# Mutating a nanobody against the ribonuclease P protein

The target is the protein component of ribonuclease P, a tRNA-processing enzyme, from a member of the Patescibacteria group. The binder is a nanobody (VHH). All complexes here are modeled, and the binding outcomes are predictions drawn from them, not measurements.

Target sequence: MFAQKNRLTKDKEFENVFKNGRSSYDKIIGLKITKNGLDYSRFGVLVSNKISKKAVARNKIKRRVRAVIEKIGLDLKPGYDCVAITLAPILERTYQDMEKSLVKHFKKLKTLKQ

Starting design: QVQLQESGGGLVQPGGSLRLSCAASGFDIDDSIISWVRQAPGEGREWVSYILSGYDKIYYADSVKGRFTIARDNVKNTLYLLMDSLKSDDTAVYYCAREDQDDGTVTRSLEGFVWGQGTQVTVSS

Predicted starting complex, target first:
Amino acid sequence: MFAQKNRLTKDKEFENVFKNGRSSYDKIIGLKITKNGLDYSRFGVLVSNKISKKAVARNKIKRRVRAVIEKIGLDLKPGYDCVAITLAPILERTYQDMEKSLVKHFKKLKTLKQ
Amino acid sequence: QVQLQESGGGLVQPGGSLRLSCAASGFDIDDSIISWVRQAPGEGREWVSYILSGYDKIYYADSVKGRFTIARDNVKNTLYLLMDSLKSDDTAVYYCAREDQDDGTVTRSLEGFVWGQGTQVTVSS
């Protein structure tokens, strides 16, 4: 479960991730990360307008991606700011597809605990 | 094939304005993450703007905020950097770059981007 402190909310926080971060992409999600200097990690999710023009649908996808990150988060190293960037094909994917994608990205970016 | 071509650079006096263009081919600028980056003589590359068009987000570096603006023409598949109130510190080669969102690759920020050839901006008193 992510408390409010574990959420990226400020434009400057997102800017720093895009400016300094490392990334991993597949066809449904990109993940960008950078070190934040804190003793905990923070997460943001960006949902493309091209996935759906309806805010309800985008918020549903946003909640699903957050839930996946929260499940994986028990195995994540602290001290990272992370942004998940959804791509249009995610609309048709299951929770398990999203989980496989994000685990793969966190592994490639070397952010999982041993 | 993904390509980017910058144009519109030139010599201007301090306080002047320029419009830079970034013409894209092989991809849709509305589906991409694009950055404007500049490099002054003898300096490293400096981030100017990140443009996430499909996510309704544009980020500007503090050094240009309020003076530089992003505009788009989706018919021409072209991104513009509208530069106002130019200062000598803005002298640089300006590049646009597209983030490579291809599967399987881990990239550092701006590494692995596809870059244009750049356009020179000179602000001279």

Numbering runs sequentially along each chain and follows no antibody scheme. Residues belong to the binder unless labeled as the target's.

In the starting pose, Y50, L52 and Y59 of CDR2 gather around target F18, and Y59 also lies against target D11, F14 and E15 on the same helix. Y55 rests on target L46, V47, S48 and I85. CDR3 runs along target residues 21 to 26, mostly a strand, and its E99 pairs with target K32. In CDR1, D28 and D31 form salt bridges with target K50.

Each design is built on and compared with the reference, the best design so far, which is initially the starting design.

## 1. Y50->V/Y55->K/G104->D

Assuming the binder acquires Y50->V/Y55->K/G104->D, the complex is predicted to be less stable. V50 still touches target F18 but cannot hydrogen-bond to its backbone, and K55 keeps none of the tyrosine's contacts. D104 trades backbone hydrogen bonds for a salt bridge with target K108. Losing two aromatic rings plausibly outweighs that gain, though the three effects cannot be separated.

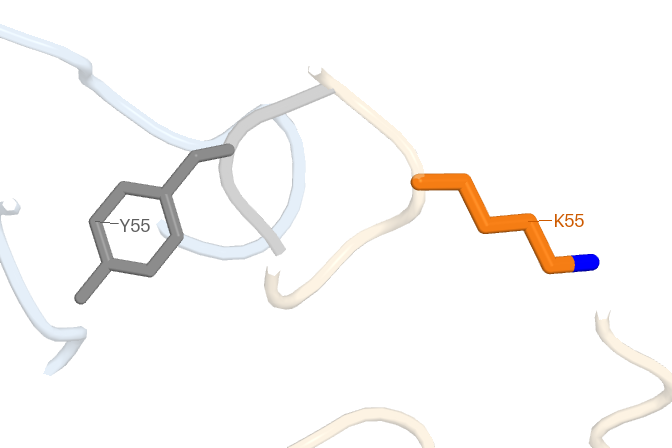
Y55->K, with the old binder laid onto the new pose, the old side chain gray and the new one orange; target residues, blue in other close-ups, are too distant to be drawn. Only one of the repeated predictions is pictured each time, with dashes for its possible hydrogen bonds; the description keeps to bonds found in a majority of the models.

## 2. G54->A/V106->D/L110->F

With G54->A/V106->D/L110->F, predicted binding improves. A54 keeps its backbone hydrogen bond with target N49 and adds a second. Residue 106 leaves target K108 and L109 to lie against target R22, a reasonable neighbor for an acid. F110, like the leucine, makes no lasting contact.

CDR3 also shifts along the target: T105 now pairs with the backbone of target S23, T107 with target G21, and D103 with target Y25. Salt bridges appear from D30 to target K50 and from K57 to target D11. No single mutation can take the credit, and all three carry forward in the new reference.

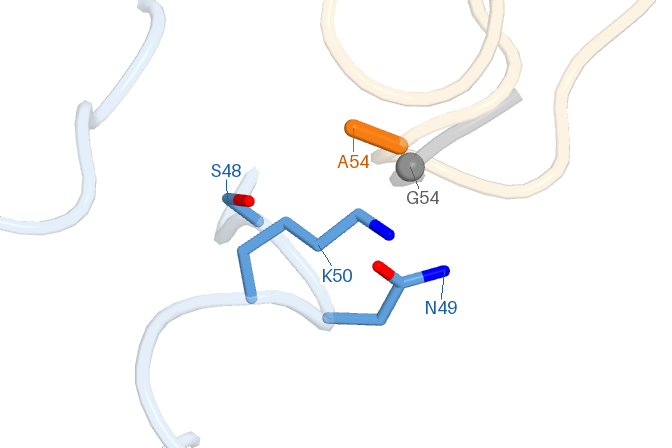
G54->A beside target S48, N49 and K50.

## 3. L52->Y/S53->T/Y55->R

When L52->Y/S53->T/Y55->R is applied, modeled binding weakens sharply. Y52 reaches beyond target F18 to target L46 and I85, while T53 holds no contact. R55 touches target S48 and bonds to the backbone of target V47, but gives up most of the tyrosine's packing. The added ring at 52 apparently cannot make up for the losses.

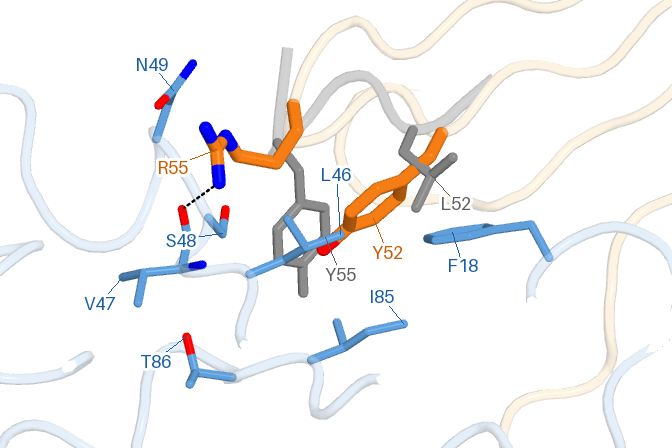
Y55->R and L52->Y among target F18, L46, V47, S48, N49, I85 and T86.

## 4. Y55->R

As long as Y55->R is included, the binder is expected to fall far short of the reference. Y55 packs against target L46, V47, S48, I85 and T86 and hydrogen-bonds to the backbone of the last. The arginine variant yields no reliable pose. This largely nonpolar patch seems to suit a ring much better than a flexible, charged chain.

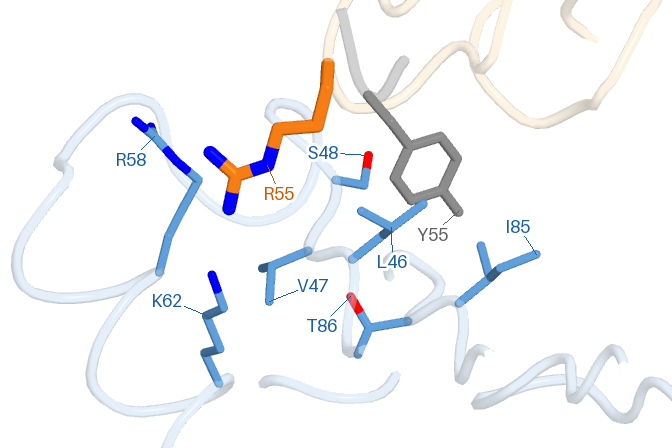
Y55->R with target L46, V47, S48, R58, K62, I85 and T86.

## 5. Q101->G/T107->V/R108->G

The predicted binding outlook for Q101->G/T107->V/R108->G is strongly negative. In the reference, Q101 lies on target Y25, R108 bonds to target N20, and T107 bonds to target F18, G21 and K32. The variant cannot be placed with confidence, so its contacts are unknown. The glycines remove two contacting side chains and may loosen CDR3, while valine removes a hydroxyl; any of these could contribute.

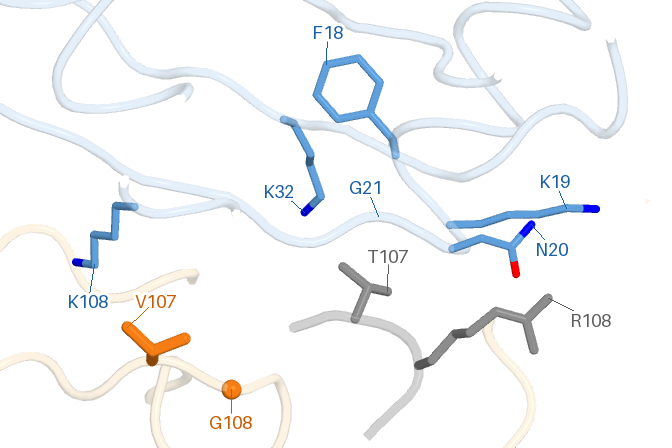
T107->V and R108->G laid onto the earlier design's pose, near target F18, K19, N20, G21, K32 and K108.

## 6. D30->N/D103->E/G104->E

If the binder acquires D30->N/D103->E/G104->E, the modeled complex is less stable. Neutral N30 loses the salt bridge with target K50. E103 loses both the backbone pairing with target Y25 and the salt bridge with target K108, and E104 only grazes the surface. Even on this basic target, acids seem to need the right placement to help.

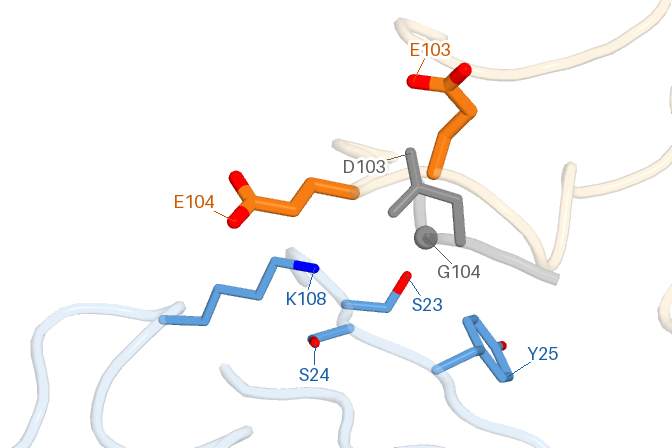
D103->E and G104->E beside target S23, S24, Y25 and K108.

## 7. Y59->H

With Y59->H, predicted binding weakens greatly. Tyrosine covers target D11, F14, E15 and F18, whereas histidine reaches only the first. Several CDR3 hydrogen bonds also disappear. The smaller, more polar ring is probably a poor partner for the two phenylalanines on the target helix.

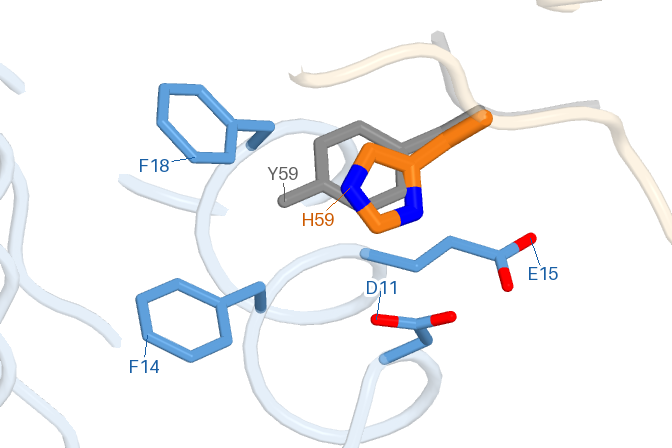
Y59->H with target D11, F14, E15 and F18.

## 8. A54->V

When A54->V is applied, the hold on the target is expected to weaken. Valine gains packing against target S48 and K50 but loses both backbone hydrogen bonds to target N49. Its branched side chain may keep the CDR2 backbone from approaching this loop closely.

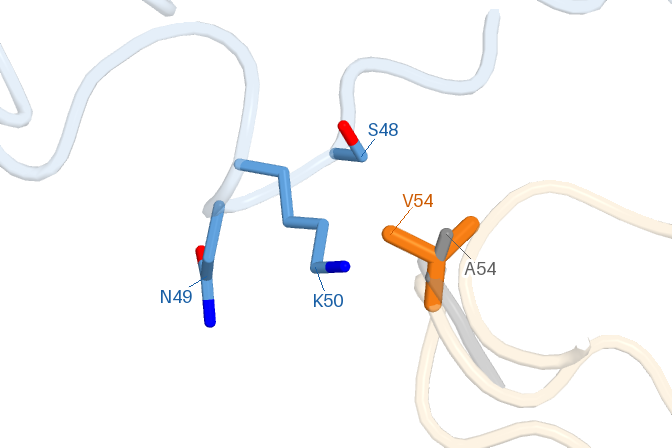
A54->V beside target S48, N49 and K50.

## 9. Y59->V/E99->Q/T105->R

Carrying Y59->V/E99->Q/T105->R, the binder is predicted to trail the reference by a wide margin. No trustworthy pose emerges, leaving only the old contacts to interpret. The mutations remove the ring on the target helix, the charge that pairs with target K32, and a hydroxyl that bonds to target S23 and K32. R105 might also repel that lysine, but the share of each change is unknown.

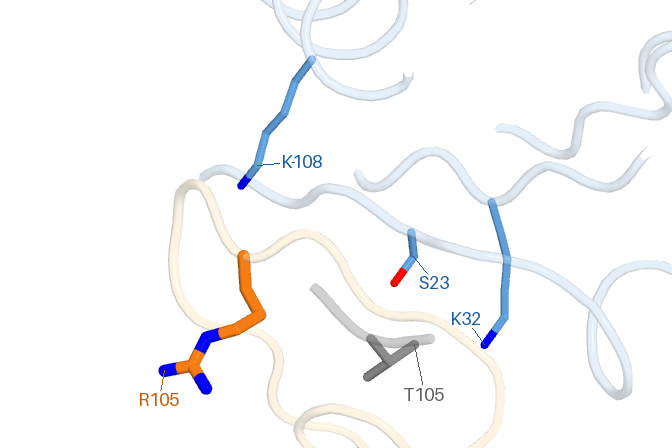
T105->R laid onto the earlier design's pose, near target S23, K32 and K108.

## 10. Y59->R

For Y59->R, the computed binding outlook is very poor. The tyrosine's broad contact with the helix gives way to an uncertain pose. Target D11 and E15 might look inviting for an arginine, but the result suggests that covering target F14 and F18 matters more than matching nearby charges.

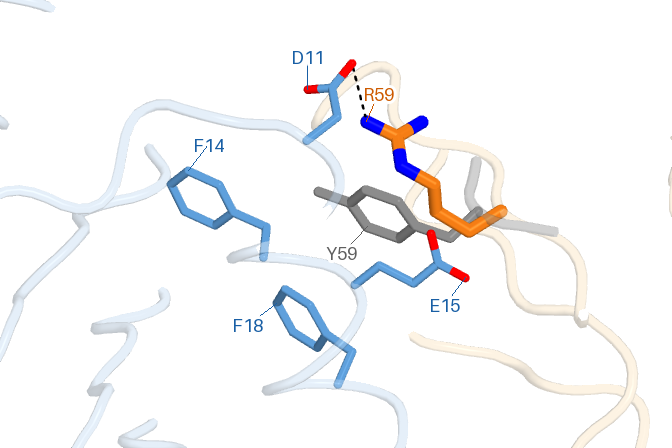
Y59->R with target D11, F14, E15 and F18.

## 11. T107->A

Assuming the binder acquires T107->A, the complex is predicted to be about as stable as before. Alanine loses the side-chain hydrogen bonds to target F18, G21 and K32. It keeps the backbone pairing with target G21 and the packing on target K19, and now touches target N20. A closer fit may offset the lost bonds. The reference keeps T107.

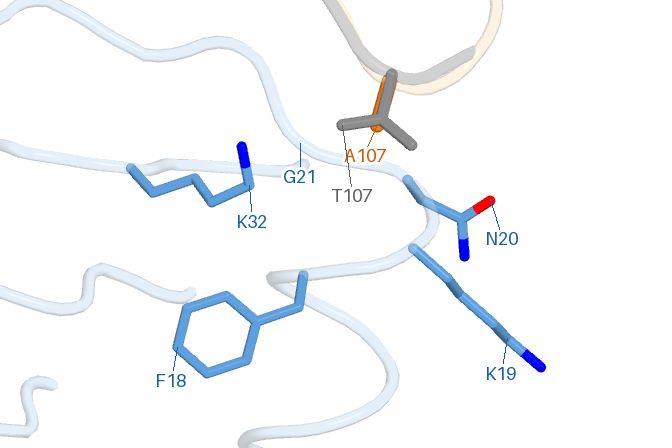
T107->A among target F18, K19, N20, G21 and K32.

## 12. Y55->P

With Y55->P, computed binding drops steeply. The variant has no dependable pose. Proline can neither span the patch around target L46 and I85 nor donate a hydrogen bond to target T86, and its constrained backbone may also distort CDR2.

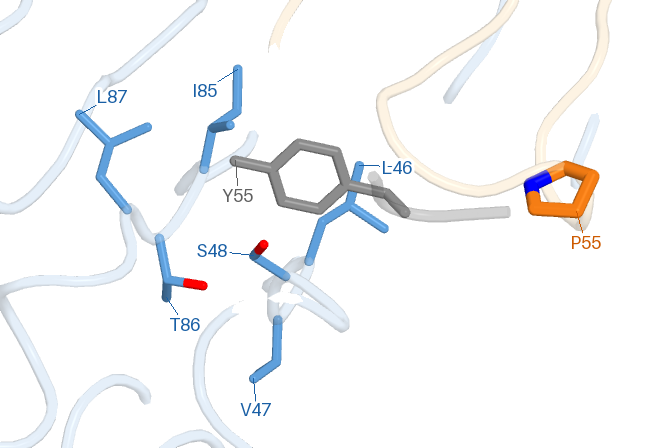
Y55->P laid onto the earlier design's pose, with target L46, V47, S48, I85, T86 and L87.

## 13. Y59->F

When Y59->F is applied, predicted binding persists essentially unchanged. Phenylalanine covers target D11, F14, E15 and F18 just as tyrosine does. Set beside histidine and arginine, this points to the six-membered ring as the useful part, with the hydroxyl dispensable. The reference keeps Y59.

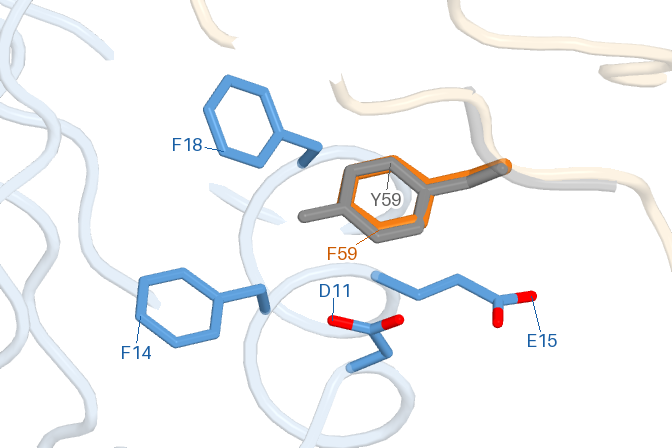
Y59->F with target D11, F14, E15 and F18.

## 14. Y55->W

As long as Y55->W is included, the binder is expected to track the reference closely. Tryptophan retains the packing on target L46, V47, S48 and I85, reaches target L87, and still bonds to the backbone of target T86. Either aromatic hydrogen-bond donor seems to serve, with no clear benefit from extra size. Y55 stays.

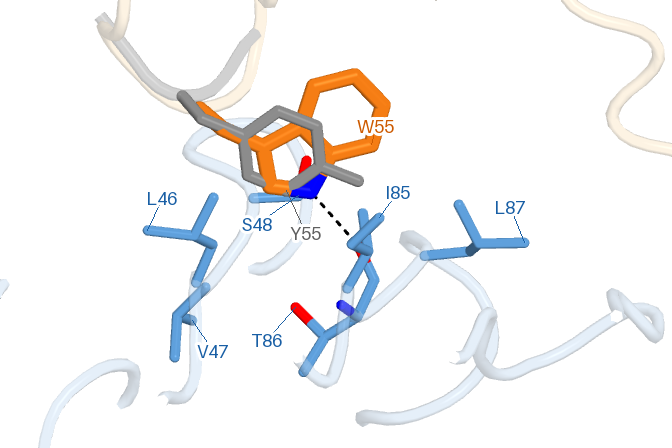
Y55->W among target L46, V47, S48, I85, T86 and L87.

## 15. T107->S

The predicted binding outlook for T107->S is positive. Serine keeps the hydrogen bonds to target F18 and K32 and the backbone pairing with target G21, though the side-chain bond to that glycine is lost. Like alanine, it packs against both target K19 and N20. Dropping threonine's methyl while keeping the hydroxyl may combine a closer fit with polar contacts. The mutation joins the reference.

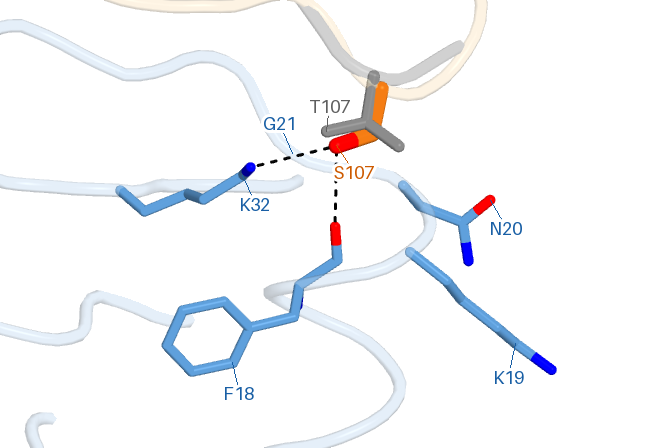
T107->S among target F18, K19, N20, G21 and K32.

## 16. D103->P

If the binder acquires D103->P, the complex is expected to be less stable. Proline lies against target D26 and K27 but loses the backbone bond with target Y25, plausibly because it lacks an amide hydrogen or bends the loop. G104 takes over that pairing, yet T105 loses its own with target S23, and W47 and Y50 lose hydrogen bonds to the target helix. D103 stays.

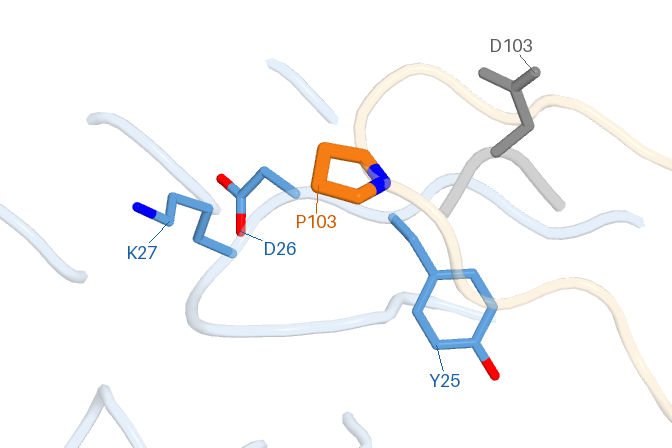
D103->P, with the old binder laid onto the new pose, beside target Y25, D26 and K27.

## The final design

Design 15 is the best overall. It carries G54->A/V106->D/T107->S/L110->F and is predicted to bind better than the starting design, with a confidently modeled interface.

Final sequence: QVQLQESGGGLVQPGGSLRLSCAASGFDIDDSIISWVRQAPGEGREWVSYILSAYDKIYYADSVKGRFTIARDNVKNTLYLLMDSLKSDDTAVYYCAREDQDDGTDSRSFEGFVWGQGTQVTVSS

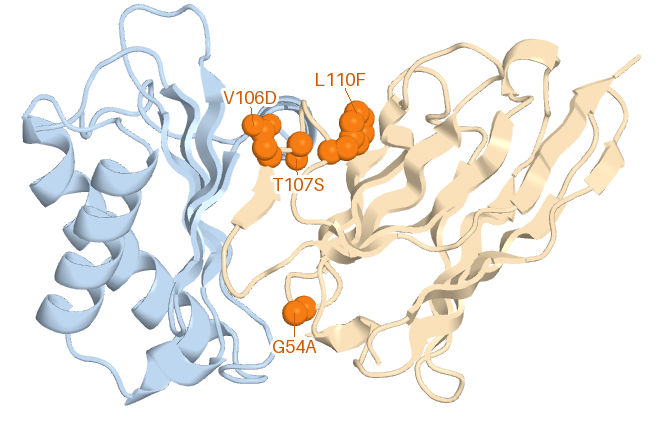
The whole final complex, with the target pale blue, the binder pale orange and the side chains that differ from the start as orange spheres.

## What this target wants

The predictions favor two aromatic anchors in CDR2. Position 55 takes tyrosine or tryptophan, covering the patch around target L46 and I85 and bonding to the backbone of target T86. Position 59 takes tyrosine or phenylalanine against target F14 and F18. A small residue at 54 preserves backbone bonding with target N49.

In CDR3, the models favor a backbone that pairs with target G21, S23 and Y25, with serine the best residue tried at 107. The best design also has D30 near target K50, E99 and T105 near target K32, and D106 on target R22, although none of these is tested alone.

The predictions argue against arginine at either anchor, proline at 55 or 103, histidine at 59 and valine at 54. Combinations that strip side chains from CDR3 or move its acids also fare poorly. Overall, they favor small adjustments that leave the aromatic packing and backbone hydrogen bonding in place.